The chemical problem here is to cover a largely greasy surface, made of helical side chains and an exposed strand edge, while satisfying the backbone polar groups that become buried along the way. The target is a cytidylyltransferase domain-containing protein from Bacteroidota, and the binder is a 75-residue miniprotein. All structures and outcomes below are predictions from a model, untested by experiment.

Target sequence: MDKIAFFLPARKGSERVKNKNTRSFAGIEGGLVENKIRQLLSTKHVDEIILSTNDEVCMEVAQKFTLDSRLRIVARPDNLCLSSTNLQDLICYVPTITDADHILWGHVTTPLAGANEYDKGIELYLSNFMKVMIHWLG

Starting binder: MANYERFKKHPIRFITIDDSGTYGVGAVIKNGKVTLTAFSLNTGEPVTATVDFDDLTEDSIDDLIDEVAEADALN

Predicted complex (target, then binder):
């Protein structure tokens, strides 16, 4: 059975609005980070949730959920936390911290993409997309 | 040993869902190429594009999502 990990990057200092990732959001005291973690823990198809961050406040918010063994808090190396870090370096980093077969990649700033959206996206991806892509990869 | 050597043996496969929660993009990275497939979560109709890995940006993904969204608007 294929393993699916969610990679959730959250770096300090990426926001134009200070602490937008952790300040209160829609009645949620841990902000967008808490909201996203709760969404991800409600999925059916995500086997591993990786919070990749250098932000101690994000880590503190996430600590409340570490009784669920699917959640991992992984300190991201400082050289991958720069505004100049390119997408390619971050993509190549992900396989070093997980052995998952598929990476679902999201951000805390997408509150409208919840558990139902992720589960549906995974189902469509696995059933339709993978059949086409397997042929191309061959 | 560089992580991209693992990348050559085992393709990276990822998926993302857009800000609206309406569209998804799947990506397969192999041999320095990325095949992107965008789809609506409602209809599942795909749009596909291929780019070089070194040229991949968030705009590559966003442009493909916009293409699917435009197709939905015509229906």
């Amino acid at each position: 059975m294929d393993k699916i990990a969610f990679f959730l990057p959250a770096r300090k200092g990426s926001e134009r609005v200070k602490n937008k990732n952790t300040r209160s959001f829609a009645g949620i005291e841990g902000g967008l980070v808490e909201n996203k973690i709760r969404q991800l823990l409600s999925t059916k198809h995500v086997d591993e949730i990786i919070l990749s961050t250098n932000d101690e406040v994000c880590m503190e918010v996430a600590q409340k959920f570490t009784l669920d063994s699917r959640l991992r808090i992984v300190a991201r190396p400082d050289n991958l936390c720069l505004s100049s870090t390119n997408l390619q370096d971050l993509i190549c980093y992900v396989p070093t911290i997980t052995d998952a077969d598929h990476i679902l990649w999201g951000h805390v700033t997408t509150p409208l993409a919840g558990a139902n959206e992720y589960d549906k996206g995974i189902e469509l991806y696995l059933s339709n997309f993978m059949k086409v892509m397997i042929h191309w990869l061959g | 040993m560089a992580n991209y050597e693992r990348f050559k043996k085992h393709p990276i496969r990822f998926i993302t869902i857009d800000d609206s929660g309406t569209y998804g993009v799947g990506a397969v990275i192999k041999n320095g190429k990325v095949t992107l497939t965008a789809f609506s979560l409602n209809t599942g109709e795909p749009v596909t594009a291929t780019v070089d890995f070194d040229d991949l940006t968030e705009d590559s993904i966003d442009d493909l999502i916009d293409e699917v969204a435009e197709a939905d608007a015509l229906n």

At the outset, the binder's first strand pairs with the target's through backbone hydrogen bonds from Arg13 and Ile15 to Ile103 and Trp105. On one side, binder Phe53 and Leu56 meet the target helix bearing Leu87, Gln88, Ile91 and Cys92. On the other, the binder's sheet lies against target Tyr125 and Phe129. Residues numbered above 75 always belong to the target. Each mutant is made from, and compared with, the best design so far, the incumbent.

The first mutant has phenylalanine in place of Gly21 and aspartate in place of Lys30, and predicted binding is reduced. The new ring packs on target Ala113 and Glu117, which glycine only grazed, but binder Ile17 loses Ala113 and Ile29 loses Ile91. Asp30 also gives up a faint contact with Trp136. The added bulk may displace existing packing, though either substitution could be responsible.

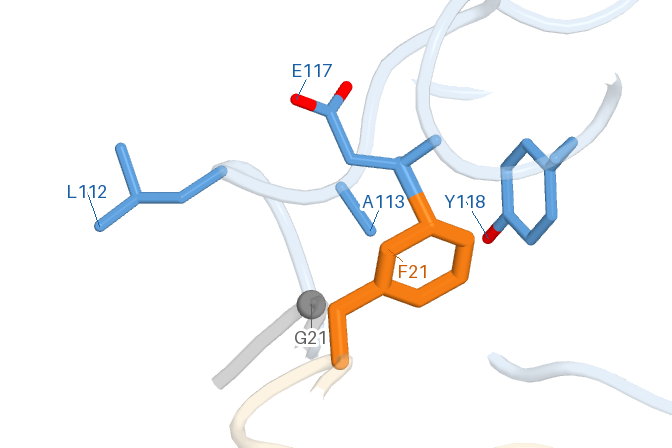
Phenylalanine in place of Gly21 near target Leu112, Ala113 and Glu117, with the old side chain gray, the new one orange and target residues blue. The close-ups each come from a single predicted structure, whose polar contacts are dashed; the description keeps to bonds found in a majority of the models.

With lysine in place of Arg13, arginine in place of Asp55 and histidine in place of Leu56, the binder is far less likely to bind, by the model. Arg13 had rested on target His102 and Leu56 on Leu87. The mutant cannot be placed reliably, so there are no new contacts to explain the loss.

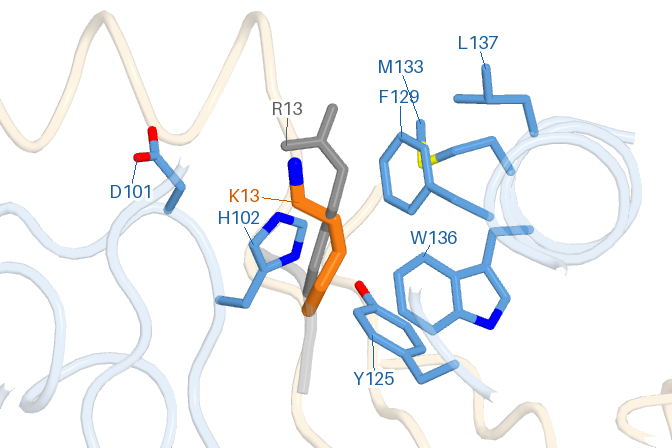
Lysine in place of Arg13, with target Asp101, His102, Tyr125 and Met133.

Valine in place of Pro11, phenylalanine in place of Ile15 and leucine in place of Phe53 are expected to reduce affinity sharply. Again no dependable pose emerges. Pro11 had no lasting contact, but Ile15 packed on target Leu104 and Tyr125, and Phe53 spanned Gln88, Ile91 and Cys92, so both flanks of the interface are altered at once.

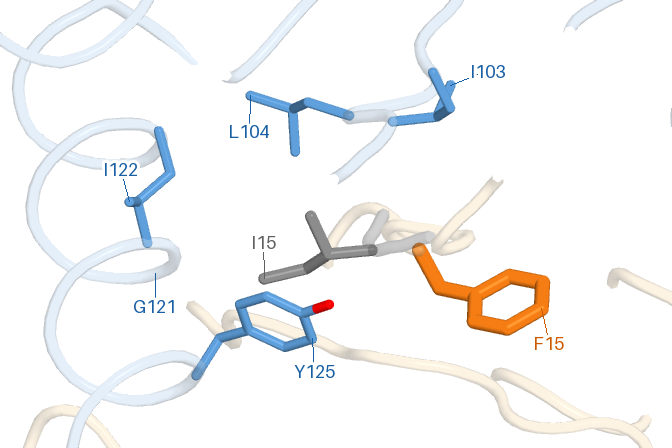
Phenylalanine in place of Ile15, laid onto the earlier pose, with target Ile103, Leu104 and Tyr125.

Next come lysine in place of Tyr4, methionine in place of Phe14 and phenylalanine in place of Ile61. Predicted binding is improved, and this mutant becomes the incumbent. Met14 keeps target Ile91 and trades Ile103 for Trp105, while binder Ile12 now also reaches Ile91. Phe61 brushes Leu87, and position 4 stays clear of the target. A flexible side chain may fit better between the target's helix and strand, but its contribution is not isolated.

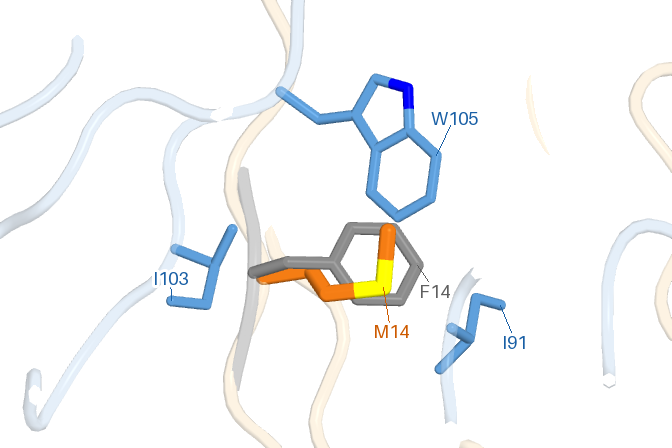
Methionine in place of Phe14, with target Ile91, Ile103 and Trp105.

A binder with glutamate in place of Asp19, isoleucine in place of Ser20 and alanine in place of Gly21 is expected to be much weaker. The original loop packed on target Thr110 and skimmed Leu112, Ala113 and Glu117; the mutant has no convincing placement. All three side chains grow, so crowding or a strained turn is plausible.

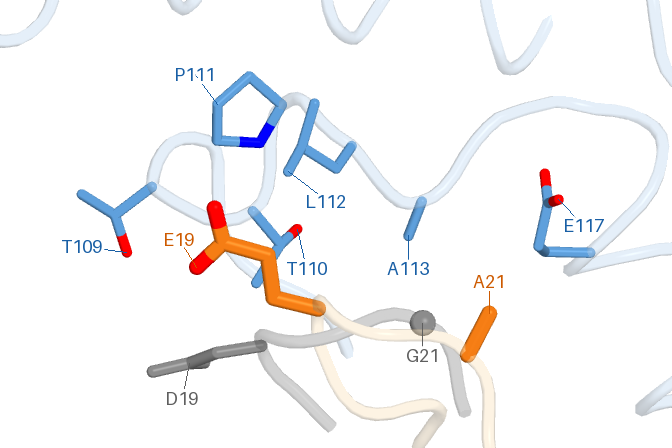
Glutamate in place of Asp19 and alanine in place of Gly21, with target Thr110, Leu112, Ala113 and Glu117.

Valine in place of both Thr16 and Leu56 leaves predicted binding essentially unchanged, and the incumbent stays. Position 16 remains marginal against target Leu104 and Trp105. Val56 no longer packs on Leu87 but keeps its backbone hydrogen bond to Gln88, suggesting that leucine's extra reach is dispensable.

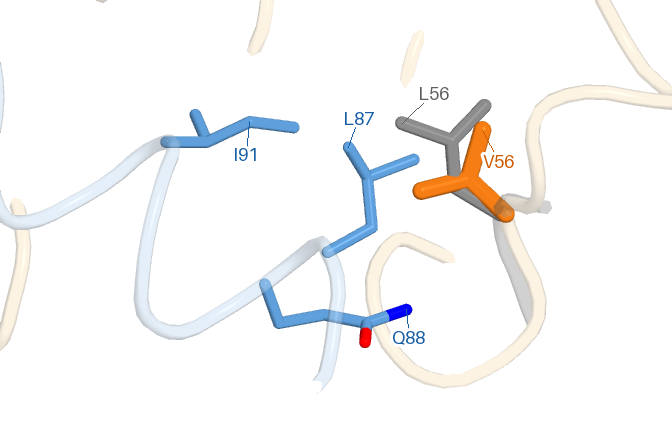
Valine in place of Leu56, with target Leu87, Gln88 and Ile91.

Glutamine in place of Arg6, together with methionine in place of Ile12, is predicted to stabilize the complex, and both are carried forward. Isoleucine touched target Ile91 and Pro95; the longer methionine adds Val94 and Ile103, bridging helix and strand. Gln6 packs on Cys92, whereas the incumbent's arginine had no stable contact, and binder Phe7 gains Ile91. Fuller burial of this nonpolar patch is a likely explanation, with the credit shared.

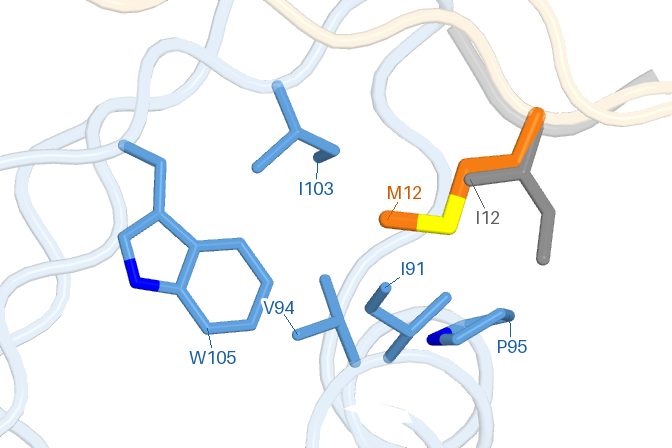
Methionine in place of Ile12, with target Ile91, Val94, Pro95 and Ile103.

The following mutant carries aspartate in place of Lys8, asparagine in place of His10 and alanine in place of Gly26. It is expected to be a stronger binder and takes over as incumbent. Positions 8 and 10 have no persistent target contact before or after. Ala26, in the second strand, packs on target Tyr125 and Met133, which glycine hardly reached. Its methyl group probably fills a small gap, although the other substitutions could help indirectly.

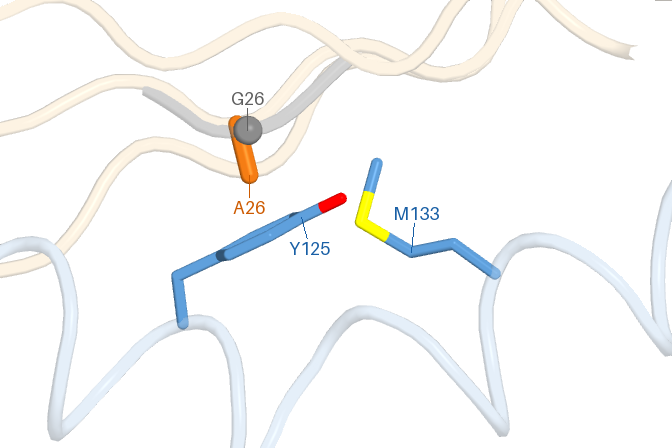
Alanine in place of Gly26, with target Tyr125 and Met133.

Aspartate in place of Ser20, methionine in place of Leu36 and isoleucine in place of Leu56 are predicted to destabilize the complex. Ile56 keeps leucine's contacts and adds packing on target Gln88, Met36 just reaches Met133, and position 20 still skims Leu112. Binder Ile17 loses Ala113, but the contacts offer no clear explanation.

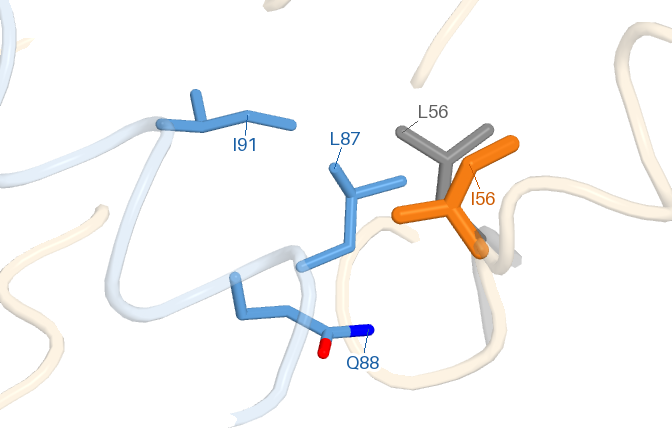
Isoleucine in place of Leu56, with target Leu87, Gln88 and Ile91.

With glutamine in place of Arg13 and isoleucine in place of Leu41, predicted binding is reduced. Gln13 preserves the strand pairing but loses arginine's packing on target His102 and Met130. Ile41 keeps Glu117 but loses both packing and a backbone hydrogen bond to Lys120. Reach and shape seem to matter, even between isomers, though the two effects cannot be separated.

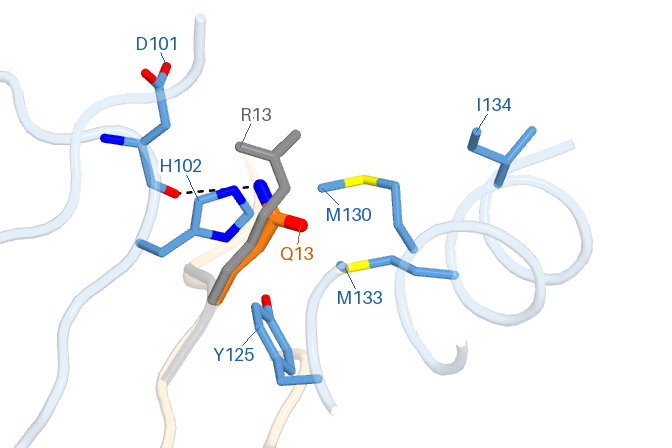
Glutamine in place of Arg13, with target His102, Met130 and Met133.

Tyrosine in place of Gln6, glutamate in place of Met12 and asparagine in place of Phe53 make binding much less likely, by the model. The binder shifts. Position 6 loses the hydrogen bond it makes in the incumbent to the backbone of target Cys92, Glu12 moves over to Phe129 and Met133, and Asn53 makes no lasting contact. Polar groups at 12 and 53 are presumably poor partners for the greasy patch around Ile91.

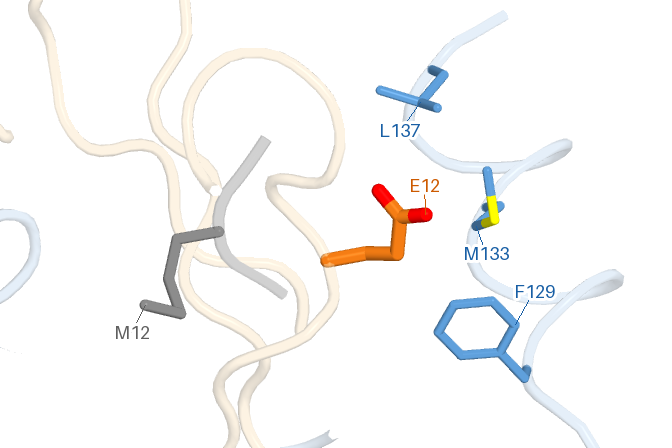
Glutamate in place of Met12, with the old binder laid onto the new pose, near target Phe129, Met133 and Leu137.

Putting methionine in place of Phe7, tyrosine in place of Ile29 and glutamine in place of Phe53 is expected to reduce affinity greatly. Phe7 covered target Ile91, Cys92 and Pro95, whereas methionine only grazes Ile91. Tyr29 retains Ile91. Gln53 adds a hydrogen bond to Gln88 but surrenders the ring's packing, and the new bond apparently cannot compensate for the lost aromatic cover.

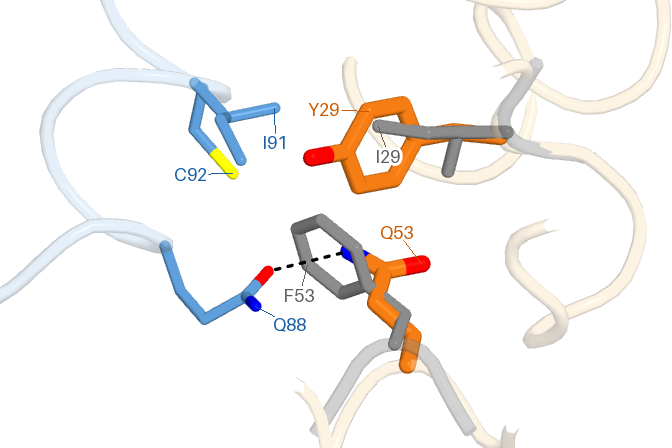
Glutamine in place of Phe53 and tyrosine in place of Ile29, with target Gln88, Ile91 and Cys92.

Phenylalanine in place of Gln6, methionine in place of Phe7 and valine in place of Thr37 are predicted to destabilize the complex severely. In a rearranged pose, positions 6 and 7 leave the target's Cys92 region for Phe129, Met130 and Met133, and position 37 slides from Phe129 to Trp136. These new hydrophobic contacts seem a poor exchange for the first helix's original seat.

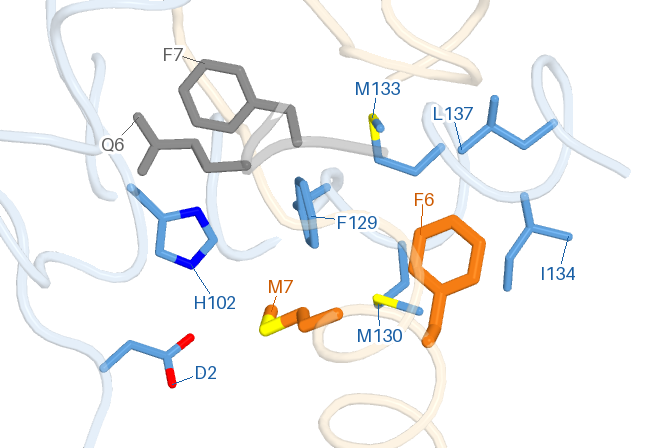
Methionine in place of Phe7 and phenylalanine in place of Gln6, with the old binder laid onto the new pose, near target Phe129, Met130 and Met133.

The mutant with valine in place of Met14, methionine in place of Thr16 and tyrosine in place of Leu36 is expected to be a far weaker binder. Val14 exchanges target Ile91 for Ile103, Met16 packs on Trp105, and Tyr36 meets Leu87 and Ile91, although leucine had no steady contact. The binder moves, pulling its Gln6 and Phe7 off Cys92, perhaps because the bulk between the two proteins is redistributed.

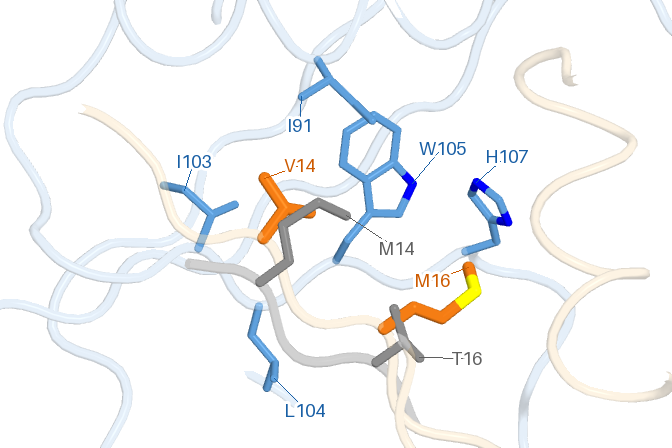
Valine in place of Met14 and methionine in place of Thr16, with target Ile91, Ile103 and Trp105.

For leucine in place of Phe53 and glutamine in place of Leu56, predicted binding is drastically reduced. Both original residues gripped the target helix around Gln88, and the mutant yields no trustworthy pose. Since position 56 tolerated valine, suspicion falls on the missing ring, though a polar side chain beside Leu87 may also be costly.

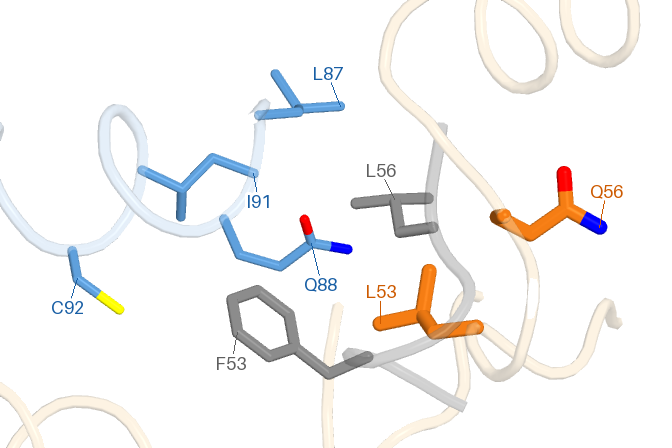
Leucine in place of Phe53 and glutamine in place of Leu56, laid onto the earlier pose, with target Leu87, Gln88, Ile91 and Cys92.

Valine in place of Ile29 and glutamine in place of Leu36 leave the binder much less likely to bind, by the model. Val29 scarcely reaches target Ile91, Gln36 brushes Trp136, and the pose changes, detaching binder Phe7 from Ile91 and Cys92. Leu36 may support the binder's own fold, which would make it important without touching the target.

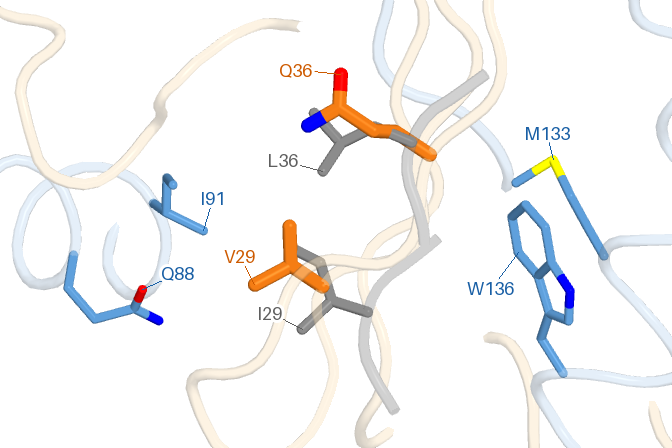
Valine in place of Ile29 and glutamine in place of Leu36, with target Gln88, Ile91 and Trp136.

With serine in place of Lys4, phenylalanine in place of Ile15 and methionine in place of Pro46, predicted binding is about the same, so the incumbent stands. Phe15 keeps the strand pairing and adds packing on target Ile103 and Ile122, while Met46 loses proline's contact with Phe129 and Ser4 loses a faint one with Cys92. Gains and losses may cancel. The ring fits here, suggesting that the earlier collapse with Phe15 owed more to its companion substitutions.

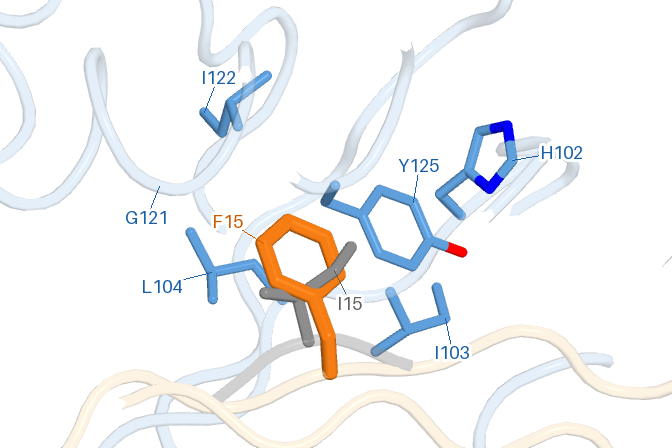
Phenylalanine in place of Ile15, with target Ile103, Leu104, Ile122 and Tyr125.

The best design overall carries Lys4, Gln6, Asp8, Asn10, Met12, Met14, Ala26 and Phe61. It is expected to be a much stronger binder than the starting design, and its interface is modelled with confidence.

Final binder: MANKEQFDKNPMRMITIDDSGTYGVAAVIKNGKVTLTAFSLNTGEPVTATVDFDDLTEDSFDDLIDEVAEADALN

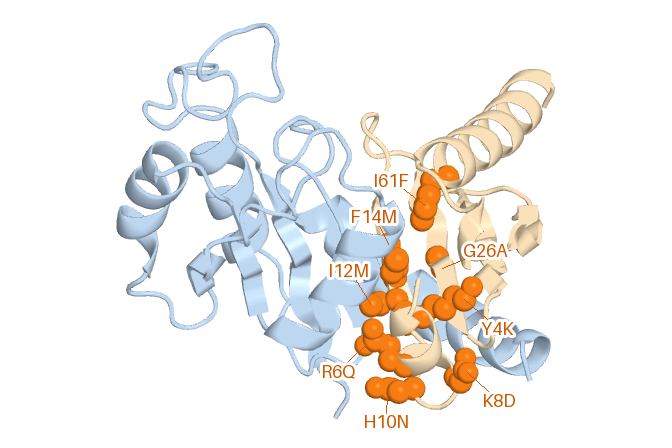
The whole final complex, with the target pale blue, the binder pale orange and the side chains that differ from the start as orange spheres.

The predictions favor a binder that pairs its backbone at positions 13 and 15 with target Ile103 and Trp105, and packs closely on both sides. Around target Ile91, Cys92 and Pro95, they favor aromatic rings at binder positions 7 and 53, flexible methionines at 12 and 14, isoleucine at 29 and glutamine hydrogen bonding from 6. A nonpolar residue at 56, leucine or valine, suits the neighboring Leu87 and Gln88. On the other flank, they favor arginine at 13, isoleucine or phenylalanine at 15, alanine at 26 and leucine at 41, with Thr37 and Phe39 covering target Phe129.

They disfavor replacing Phe7 or Phe53, bringing polar side chains onto the Ile91 patch, enlarging the loop residues at 19 to 21, and changing Leu36. Because substitutions came in groups, these preferences are inferences, firmest for Phe53, whose every replacement accompanies a large predicted loss.